# Ranking variants of a minibinder against a bacterial GAF domain

The target was the GAF domain of the Escherichia coli phosphoenolpyruvate-dependent phosphotransferase system.

Target sequence: MLTRLREIVEKVASAPRLNEALNILVTDICLAMDTEVCSVYLADHDRRCYYLMATRGLKKPRGRTVTLAFDEGIVGLVGRLAEPINLADAQKHPSFKYIPSVKEERFRAFLGVPIIQRRQLLGVLVV

Starting binder sequence: DNDDGMSAVAAARRMSRSTGLGMEKAVILAFARLNANVVIYRFRREDAEEDDEELEEEYRELQRALRRFLRDLEEAENQ

The predicted pose of the binder on its target:
């Protein structure tokens, strides 16, 4: 495990752009976790929404075209509670939001954790 | 050693309790979140229009935290 994590740090550090760095991270985390999907949403506090910035397993968005409002979906709930949410069947959750453009309907499990630094919500990591 | 935020094992245990994951996957998630923080701050620092000493210090603290995380994990696996 340790060798794999060190390799991830090196690959991520070599990326020249934010979206490329995050895509390397989600790809390698997805493989390490043995999951079908891993994504990072980043918060835009001025527009009060998240952008899907990086994903493995979902259809990659063109630019910042996939957004969720802060009050939208289970991703929004993770951000509002500032706590992890782990669901075996996300479609049964009352906050579930279906997003057809990323073909999310095939995935039932949801595990989201907030990315927080100094009490500031930076985004949500979904695995 | 310090308390919660300083140890890779403590960070993973907290992640495991919050998520219900086993410790191996909890380590990977705690690592992933910390590395994401480093990346986010790296590019905030690079995109800053002017020098921001607080942003620079936060980035350096995050880098040190990531290195400590890996060192703590190495020590736990070896001894």
């Amino acid at each position: 495990m340790l060798t794999r994590l060190r390799e991830i740090v090196e690959k991520v550090a070599s990326a020249p752009r934010l979206n490329e760095a995050l895509n390397i991270l989600v790809t390698d985390i997805c493989l390490a976790m043995d999951t079908e999907v891993c994504s990072v949403y980043l918060a835009d506090h001025d527009r009060r929404c998240y952008y899907l910035m990086a994903t493995r397993g979902l259809k990659k968005p063109r630019g910042r075209t996939v957004t969720l409002a802060f009050d939208e979906g289970i991703v929004g709930l993770v951000g509002r509670l500032a706590e992890p949410i782990n669901l075996a069947d996300a479609q049964k959750h009352p906050s579930f939001k279906y997003i057809p453009s990323v073909k999310e309907e095939r995935f039932r499990a949801f595990l989201g954790v907030p990315i927080i630094q100094r009490r500031q919500l930076l985004g949500v990591l979904v695995v | 050693d310090n308390d919660d935020g300083m140890s890779a094992v403590a960070a993973a245990r907290r992640m495991s309790r919050s998520t219900g994951l086993g410790m191996e996957k909890a380590v990977i998630l705690a690592f992933a979140r910390l590395n994401a923080n480093v990346v986010i701050y790296r590019f905030r620092r690079e995109d800053a229009e002017e020098d921001d000493e607080e942003l620079e210090e936060e980035y350096r603290e995050l880098q040190r935290a990531l290195r400590r995380f890996l060192r703590d994990l190495e020590e736990a696996e070896n001894q």

Every structure and binding outcome here was predicted by computation, and none was measured.

## 1. Positions 28, 33, 36 and 37

The first variant changed isoleucine 28 to methionine, arginine 33 to tyrosine, alanine 36 to phenylalanine and asparagine 37 to methionine, all in the binder's second helix. Ile28 had rested against target Met1, Ile29, Ala32 and Met33, Arg33 had hydrogen-bonded to target Pro114's backbone, and the others made little contact.

The predicted interaction suffered, so the starting design remained the baseline. Phe36 reached a broad hydrophobic patch, but Met28 traded target Met1 for Leu5, and Tyr33 bonded to target Ile116 instead. The added bulk may have disturbed the helix's fit.

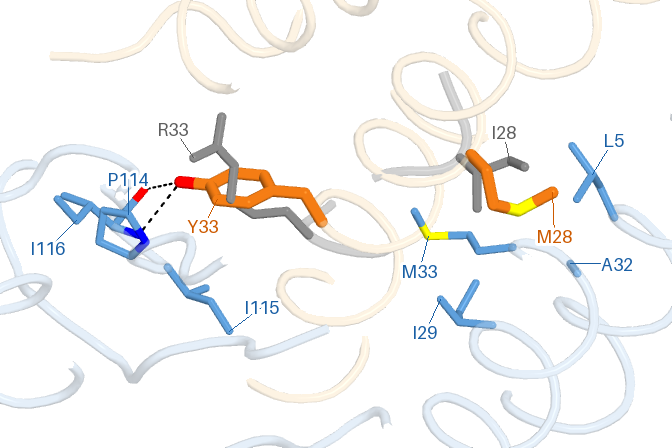
Isoleucine 28 to methionine and arginine 33 to tyrosine, with old side chains gray, new ones orange, and target residues including Leu5, Met33 and Pro114 blue. In every panel, a dashed line is a polar contact in that particular model; the text follows the consensus of the predictions, so the two can differ.

## 2. Positions 18, 28, 42 and 44

Next came serine 18 to phenylalanine, isoleucine 28 to valine, arginine 42 to tyrosine and arginine 44 to asparagine. Ser18 had touched target Pro84, Arg42 had bonded to the backbone of target Ala13 and Ala15, and Arg44 to target Gln120.

Carrying these mutations, the binder fell below the baseline in predicted binding. Phe18 and Val28 kept their partners, while Tyr42 and Asn44 found none, suggesting that the lost arginine hydrogen bonds mattered.

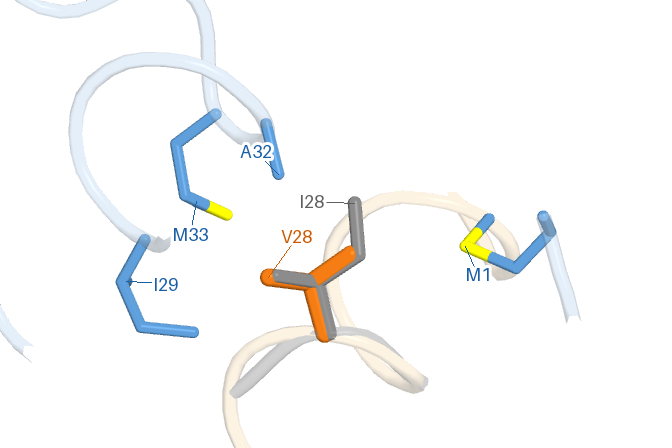
Isoleucine 28 to valine beside target Met1, Ile29, Ala32 and Met33.

## 3. Positions 35, 45 and 51

This variant combined asparagine 35 to leucine, arginine 45 to valine and aspartate 51 to proline. Only Asn35, midway along the second helix, had a steady partner, target Leu25.

The variant was predicted to bind better and became the baseline. Leu35 touched target Val12 as well as Leu25, while Val45 and Pro51 made no lasting contact. Replacing a polar amide among hydrophobic neighbors probably helped, although that mutation was not tested alone.

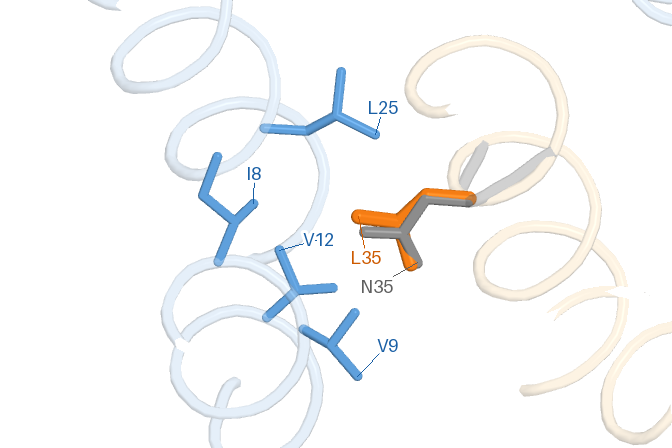
Asparagine 35 to leucine among target Ile8, Val9, Val12 and Leu25.

## 4. Positions 18, 31 and 33

The mutations were serine 18 to methionine, phenylalanine 31 to leucine and arginine 33 to lysine. Phe31, on the second helix, had nestled among target Leu5, Ile8, Val9 and Ile29.

The modeled interaction was essentially unaffected, and the baseline stayed. Leu31 retained target Leu5 and Val9, Lys33 preserved the bond to target Pro114, and Met18 added target Glu83. Conserving hydrophobicity at 31 and charge at 33 apparently sufficed.

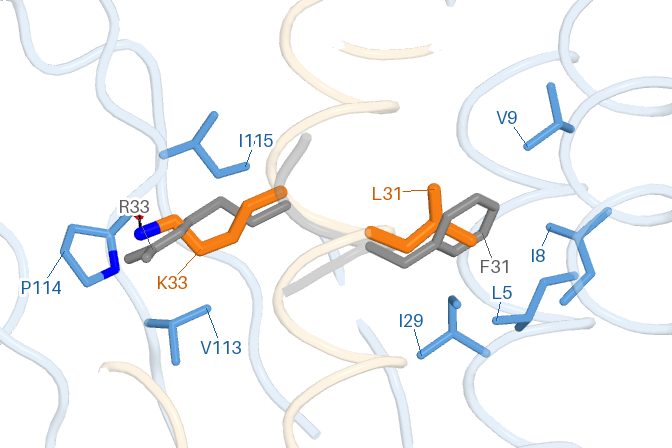
Phenylalanine 31 to leucine and arginine 33 to lysine, with target Leu5, Val9 and Pro114.

## 5. Positions 19, 24, 25 and 41

This variant took threonine 19 to tryptophan, glutamate 24 to threonine, lysine 25 to tyrosine and tyrosine 41 to histidine. Thr19, on the first helix, had touched target Pro84 and Leu111 and bonded through its backbone to target Asn86. Glu24 had met target Met1, Lys25 target Met33, and Tyr41 target Gln117 and Leu122.

Relative to the baseline, this binder was impaired in predicted binding. Trp19 had no stable contact, binder Ser18 and Leu21 lost theirs, and His41 kept only target Gln117. Tryptophan may have been too large for its site.

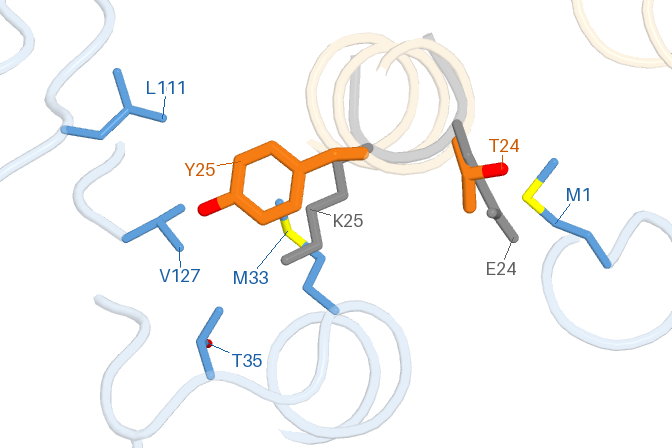
Lysine 25 to tyrosine and glutamate 24 to threonine, with target Met1, Met33 and Leu111.

## 6. Positions 19, 37 and 70

Here the mutations were threonine 19 to serine, asparagine 37 to valine and leucine 70 to isoleucine. In the baseline, Asn37 bonded to target Ile116's backbone, and Leu70, on the third helix, touched target Leu2.

The variant was expected to bind about as well and was not kept. Ser19 retained the bond to target Asn86, Ile70 only grazed the surface, and Val37 met target Gln117 and Leu122, perhaps offsetting the losses.

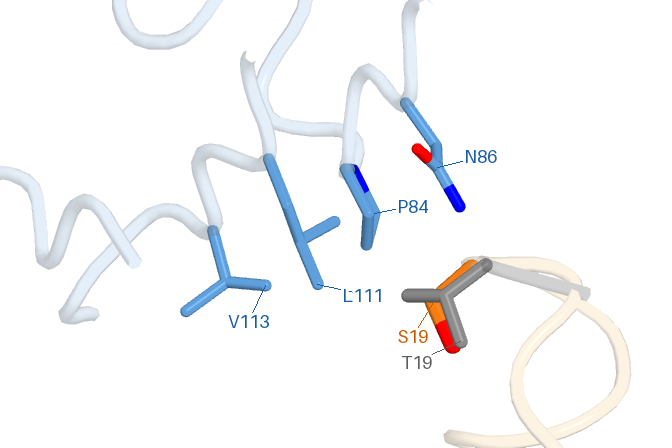
Threonine 19 to serine near target Pro84, Asn86 and Leu111.

## 7. Positions 31, 41 and 70

Three positions were revisited with phenylalanine 31 to tyrosine, tyrosine 41 to leucine and leucine 70 to asparagine. Their partners had included target Ile8, Leu122 and Leu2, respectively.

The computed interaction suffered. All three of those contacts disappeared. Since Leu31 and Ile70 had been tolerated despite reduced contact, polar groups on hydrophobic surfaces were a plausible cause.

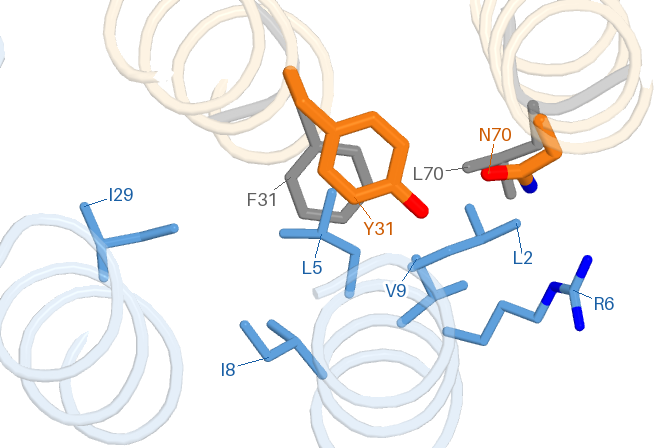
Phenylalanine 31 to tyrosine and leucine 70 to asparagine, with target Leu2, Leu5 and Ile8.

## 8. Positions 37, 43, 58 and 74

This variant changed asparagine 37 to tryptophan, phenylalanine 43 to tryptophan, glutamate 58 to threonine and glutamate 74 to phenylalanine. Phe43 had covered target Pro16, Arg17 and Leu18. On the third helix, Glu58 and Glu74 had formed salt bridges with target Arg118 and Arg6, respectively.

With these mutations, the binder was greatly impaired in predicted binding. Trp37 kept the backbone bond, but Trp43 held only target Leu18, and both salt bridges vanished. Several losses probably added up.

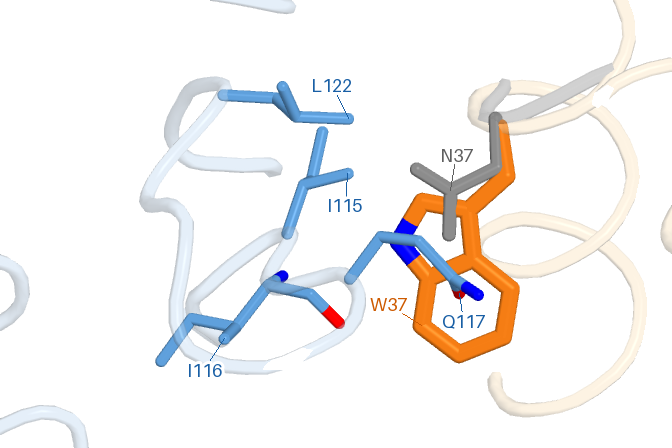
Asparagine 37 to tryptophan beside target Ile115, Ile116 and Gln117.

## 9. Positions 15, 28 and 77

Next were methionine 15 to phenylalanine, isoleucine 28 to tyrosine and glutamate 77 to phenylalanine. Met15 had touched target Val113, Ile28 the patch around target Ile29, and Glu77 very little.

The variant was predicted to bind worse. Tyr28 left target Ile29 for Arg4 and Leu5, Phe77 reached target Met1, and the binder's first helix loosened from target Pro84 and Val113. Rigid rings may have fitted poorly at 15 and 28.

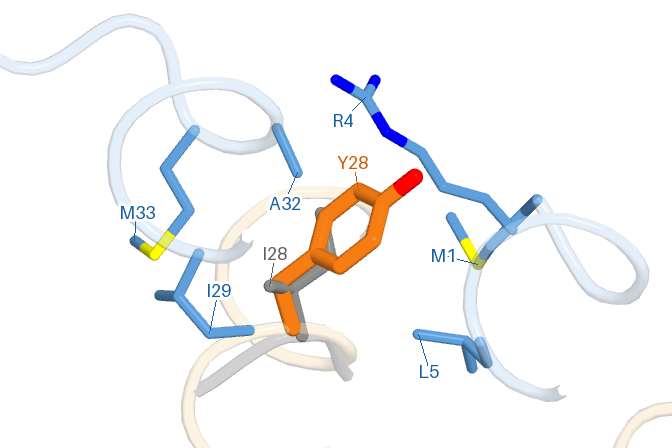
Isoleucine 28 to tyrosine among target Met1, Arg4, Leu5 and Ile29.

## 10. Positions 37, 42 and 43

The mutations were asparagine 37 to alanine, arginine 42 to tryptophan and phenylalanine 43 to glutamate. Late in the second helix, Arg42 and Phe43 had together gripped the target stretch from Ala13 to Leu18.

The predicted interaction suffered severely, and the binder sat differently on the target. Trp42 occupied Phe43's former patch, while Ala37 and Glu43 lacked steady partners. Losing both hydrogen bonds and a hydrophobic anchor likely encouraged the shift.

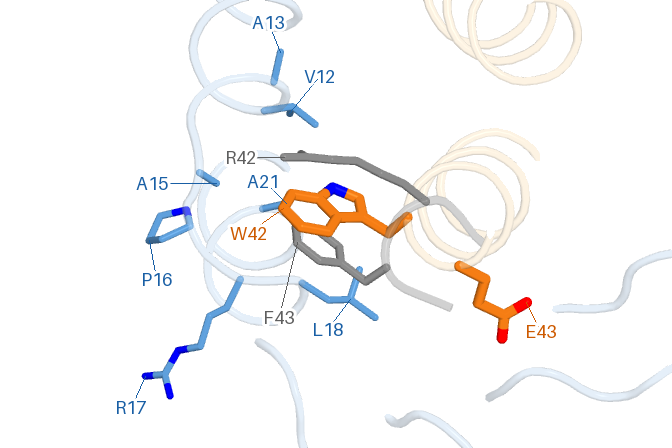
Arginine 42 to tryptophan and phenylalanine 43 to glutamate, with target Ala13, Ala15, Pro16 and Leu18.

## 11. Positions 19, 62 and 73

This variant combined threonine 19 to asparagine, leucine 62 to histidine and leucine 73 to methionine. Thr19 had lain against target Pro84 and Leu111, Leu62 against target Gln117, and Leu73 at the interface's margin.

Carrying them, the binder trailed the baseline in modeled binding. His62 kept its partner and Met73 gained target Met1, Leu2 and Leu5, but Asn19 lost threonine's packing. Serine had shed that packing harmlessly, so the contacts did not clearly explain the result.

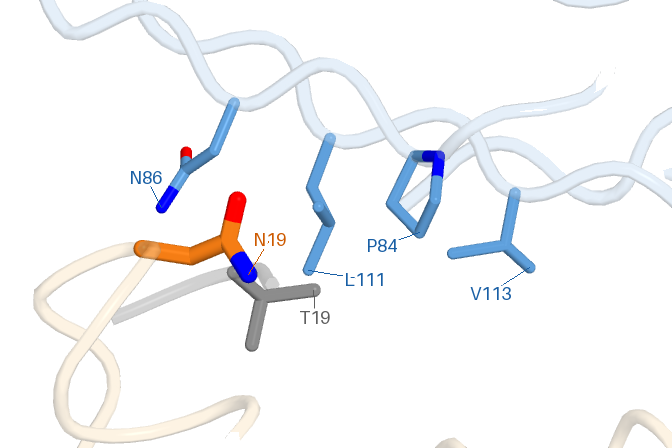
Threonine 19 to asparagine near target Pro84, Asn86 and Leu111.

## 12. Positions 39, 70 and 74

Here the binder received valine 39 to methionine, leucine 70 to tryptophan and glutamate 74 to tryptophan. Val39 had touched target Ala21 and Leu22, and the other two target Leu2.

The variant was computed to bind worse. Met39 exchanged target Leu22 for Val12, and Trp70 spread onto target Leu5 and Arg6. Losing the salt bridge at 74, along with some of binder Phe31's packing, may have outweighed those gains.

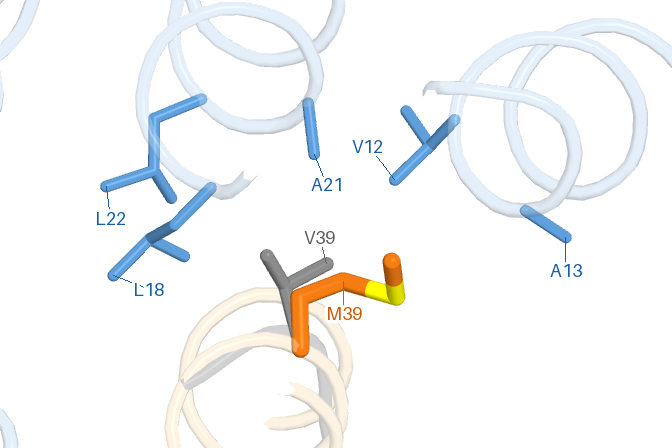
Valine 39 to methionine among target Val12, Ala21 and Leu22.

## 13. Positions 18, 25 and 27

The mutations were serine 18 to alanine, lysine 25 to glycine and valine 27 to threonine. The old residues had touched target Pro84, Met33 and Met1, respectively.

The predicted interaction was largely unaffected, leaving the baseline in place. Ala18 and Thr27 kept their partners, while Gly25 scarcely reached target Met33, suggesting that the lysine was dispensable.

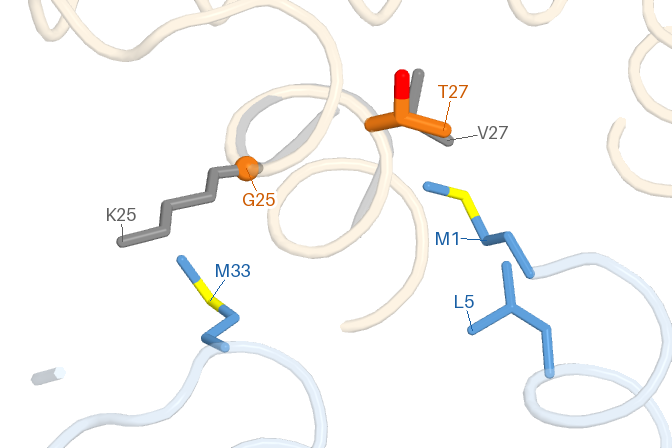
Valine 27 to threonine and lysine 25 to glycine, with target Met1, Leu5 and Met33.

## 14. Positions 15, 19, 35 and 74

This variant changed methionine 15 to phenylalanine, threonine 19 to tyrosine, leucine 35 to methionine and glutamate 74 to glutamine. Their partners had included target Val113, Leu111, Leu25 and Arg6, respectively.

Against the baseline, this binder was impaired in expected binding. Met35 added target Val9, but both new rings lost packing, and Gln74 offered target Arg6 only a neutral hydrogen bond. Either the bulk or the missing charge could have been responsible.

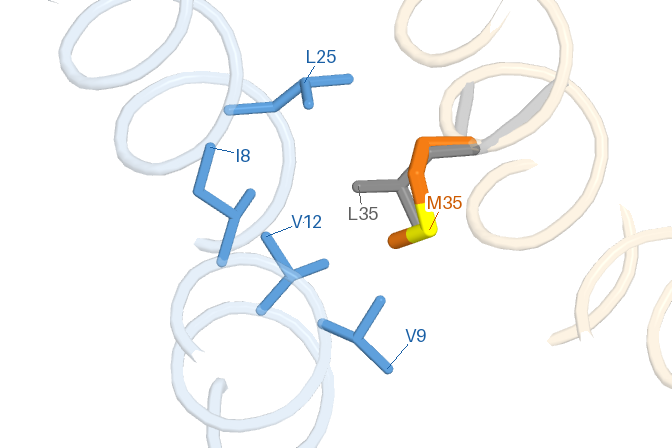
Leucine 35 to methionine among target Val9, Val12 and Leu25.

## 15. Positions 27, 39 and 58

Next came valine 27 to threonine, valine 39 to threonine and glutamate 58 to threonine. Val27 had touched target Met1, Val39 target Ala21 and Leu22, and Glu58 had paired with target Arg118.

The variant was predicted to bind slightly better and became the baseline. Thr27 kept its contact, Thr39 shifted to target Val12, and Thr58 touched target Gln117 while hydrogen-bonding to target Arg118. These contacts may have compensated for the salt bridge, though no single mutation could be credited.

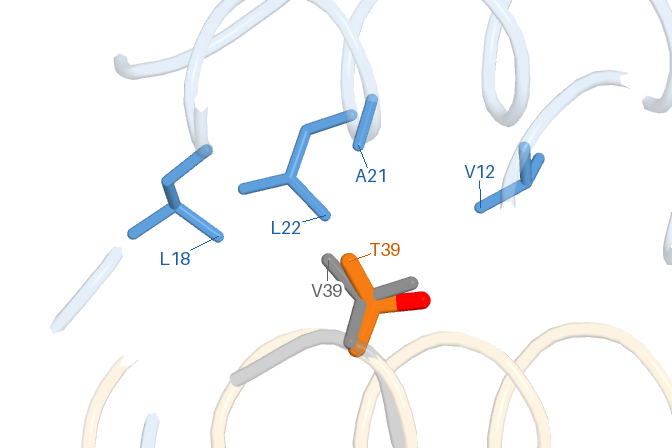
Valine 39 to threonine among target Val12, Ala21 and Leu22.

## 16. Positions 1, 29 and 74

The mutations were aspartate 1 to tyrosine, leucine 29 to valine and glutamate 74 to histidine. Asp1 had touched target Ile116, and Leu29 had reached from the second helix to target strand residues Leu111, Val113, Leu125 and Val127.

The modeled interaction suffered. Tyr1 moved to target Pro84 and Pro114, Val29 reached only target Met33 and Val113, and His74 lacked the bridge to target Arg6. Shorter reach at 29 and lost charge at 74 were both plausible causes.

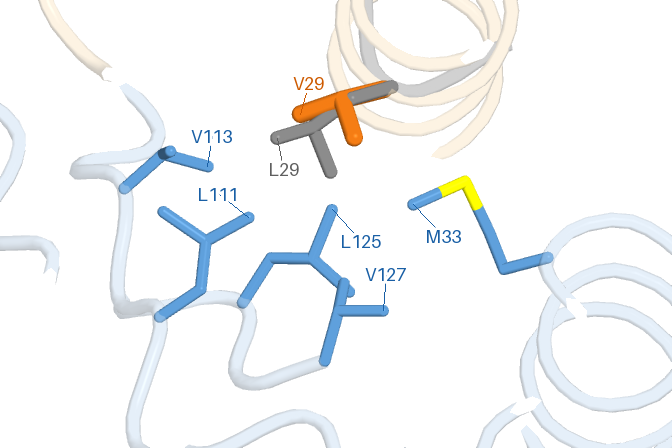
Leucine 29 to valine facing target Leu111, Val113, Leu125 and Val127.

## 17. Positions 4, 18, 25 and 37

This variant combined aspartate 4 to leucine, serine 18 to alanine, lysine 25 to glycine and asparagine 37 to lysine. Asp4 had skimmed target Gln117, while Lys25 and Asn37 had bonded to the backbones of target Met33 and Ile116, respectively.

Carrying these mutations, the binder improved in predicted binding and became the baseline. Lys37 kept the backbone bond, lay along target Ile115 and Gln117, and hydrogen-bonded to the latter. Its long chain and terminal amine offered a likely, though unisolated, explanation, since Leu4 stayed marginal and Ala18 and Gly25 had appeared in a neutral variant.

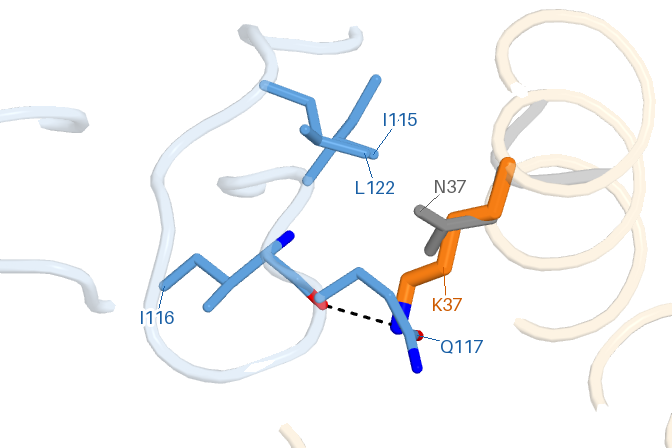
Asparagine 37 to lysine beside target Ile115, Ile116 and Gln117.

## 18. Positions 24, 43 and 61

Here the mutations were glutamate 24 to tyrosine, phenylalanine 43 to isoleucine and glutamate 61 to glutamine. Glu24 had touched target Met1, Phe43 target Pro16 through Leu18, and Glu61 had bridged to target Arg118.

The variant was predicted to bind about as well and was not kept. Tyr24 held its contact, and Ile43 retained target Arg17 and Leu18. Binder Glu54 took over the salt bridge, perhaps masking its loss at 61.

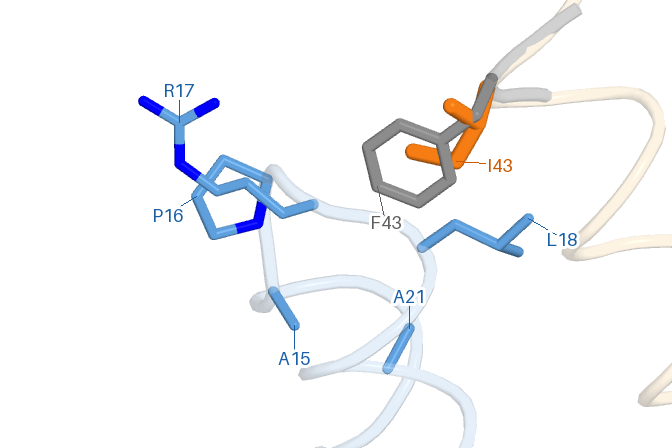
Phenylalanine 43 to isoleucine against target Pro16, Arg17 and Leu18.

## What the predictions favored

The best design was variant 17, which also carried the mutations of variants 3 and 15. It was predicted to bind far better than the start, with a confidently modeled interface.

Final binder sequence: DNDLGMSAVAAARRMSRATGLGMEGATILAFARLLAKVTIYRFRVEDAEEPDEELEETYRELQRALRRFLRDLEEAENQ

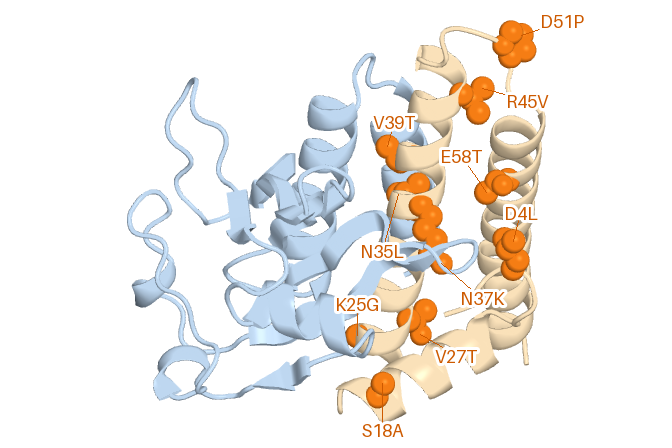
The final complex, with the target pale blue, the binder pale orange and side chains that differ from the start as orange spheres.

Because mutations came in groups, preferences at single positions remained inferences. The binder's second helix carried most of the interface. There the predictions favored hydrophobic side chains of matched size: isoleucine at 28, leucine at 29 and 35, phenylalanine or leucine at 31, and phenylalanine or isoleucine at 43. They also favored long hydrogen-bond donors reaching the target's backbone, namely arginine or lysine at 33, lysine at 37 and arginine at 42.

On the flanking helices, the predictions favored threonine or serine at 19, an aliphatic residue at 70, and glutamate at 74 opposite target Arg6. Individual salt bridges to target Arg118 appeared replaceable. They disfavored variants with aromatic rings at binder positions 15, 19, 28 or 42, polar groups at 31 or 70, tryptophan or glutamate at 43, or no negative charge at 74.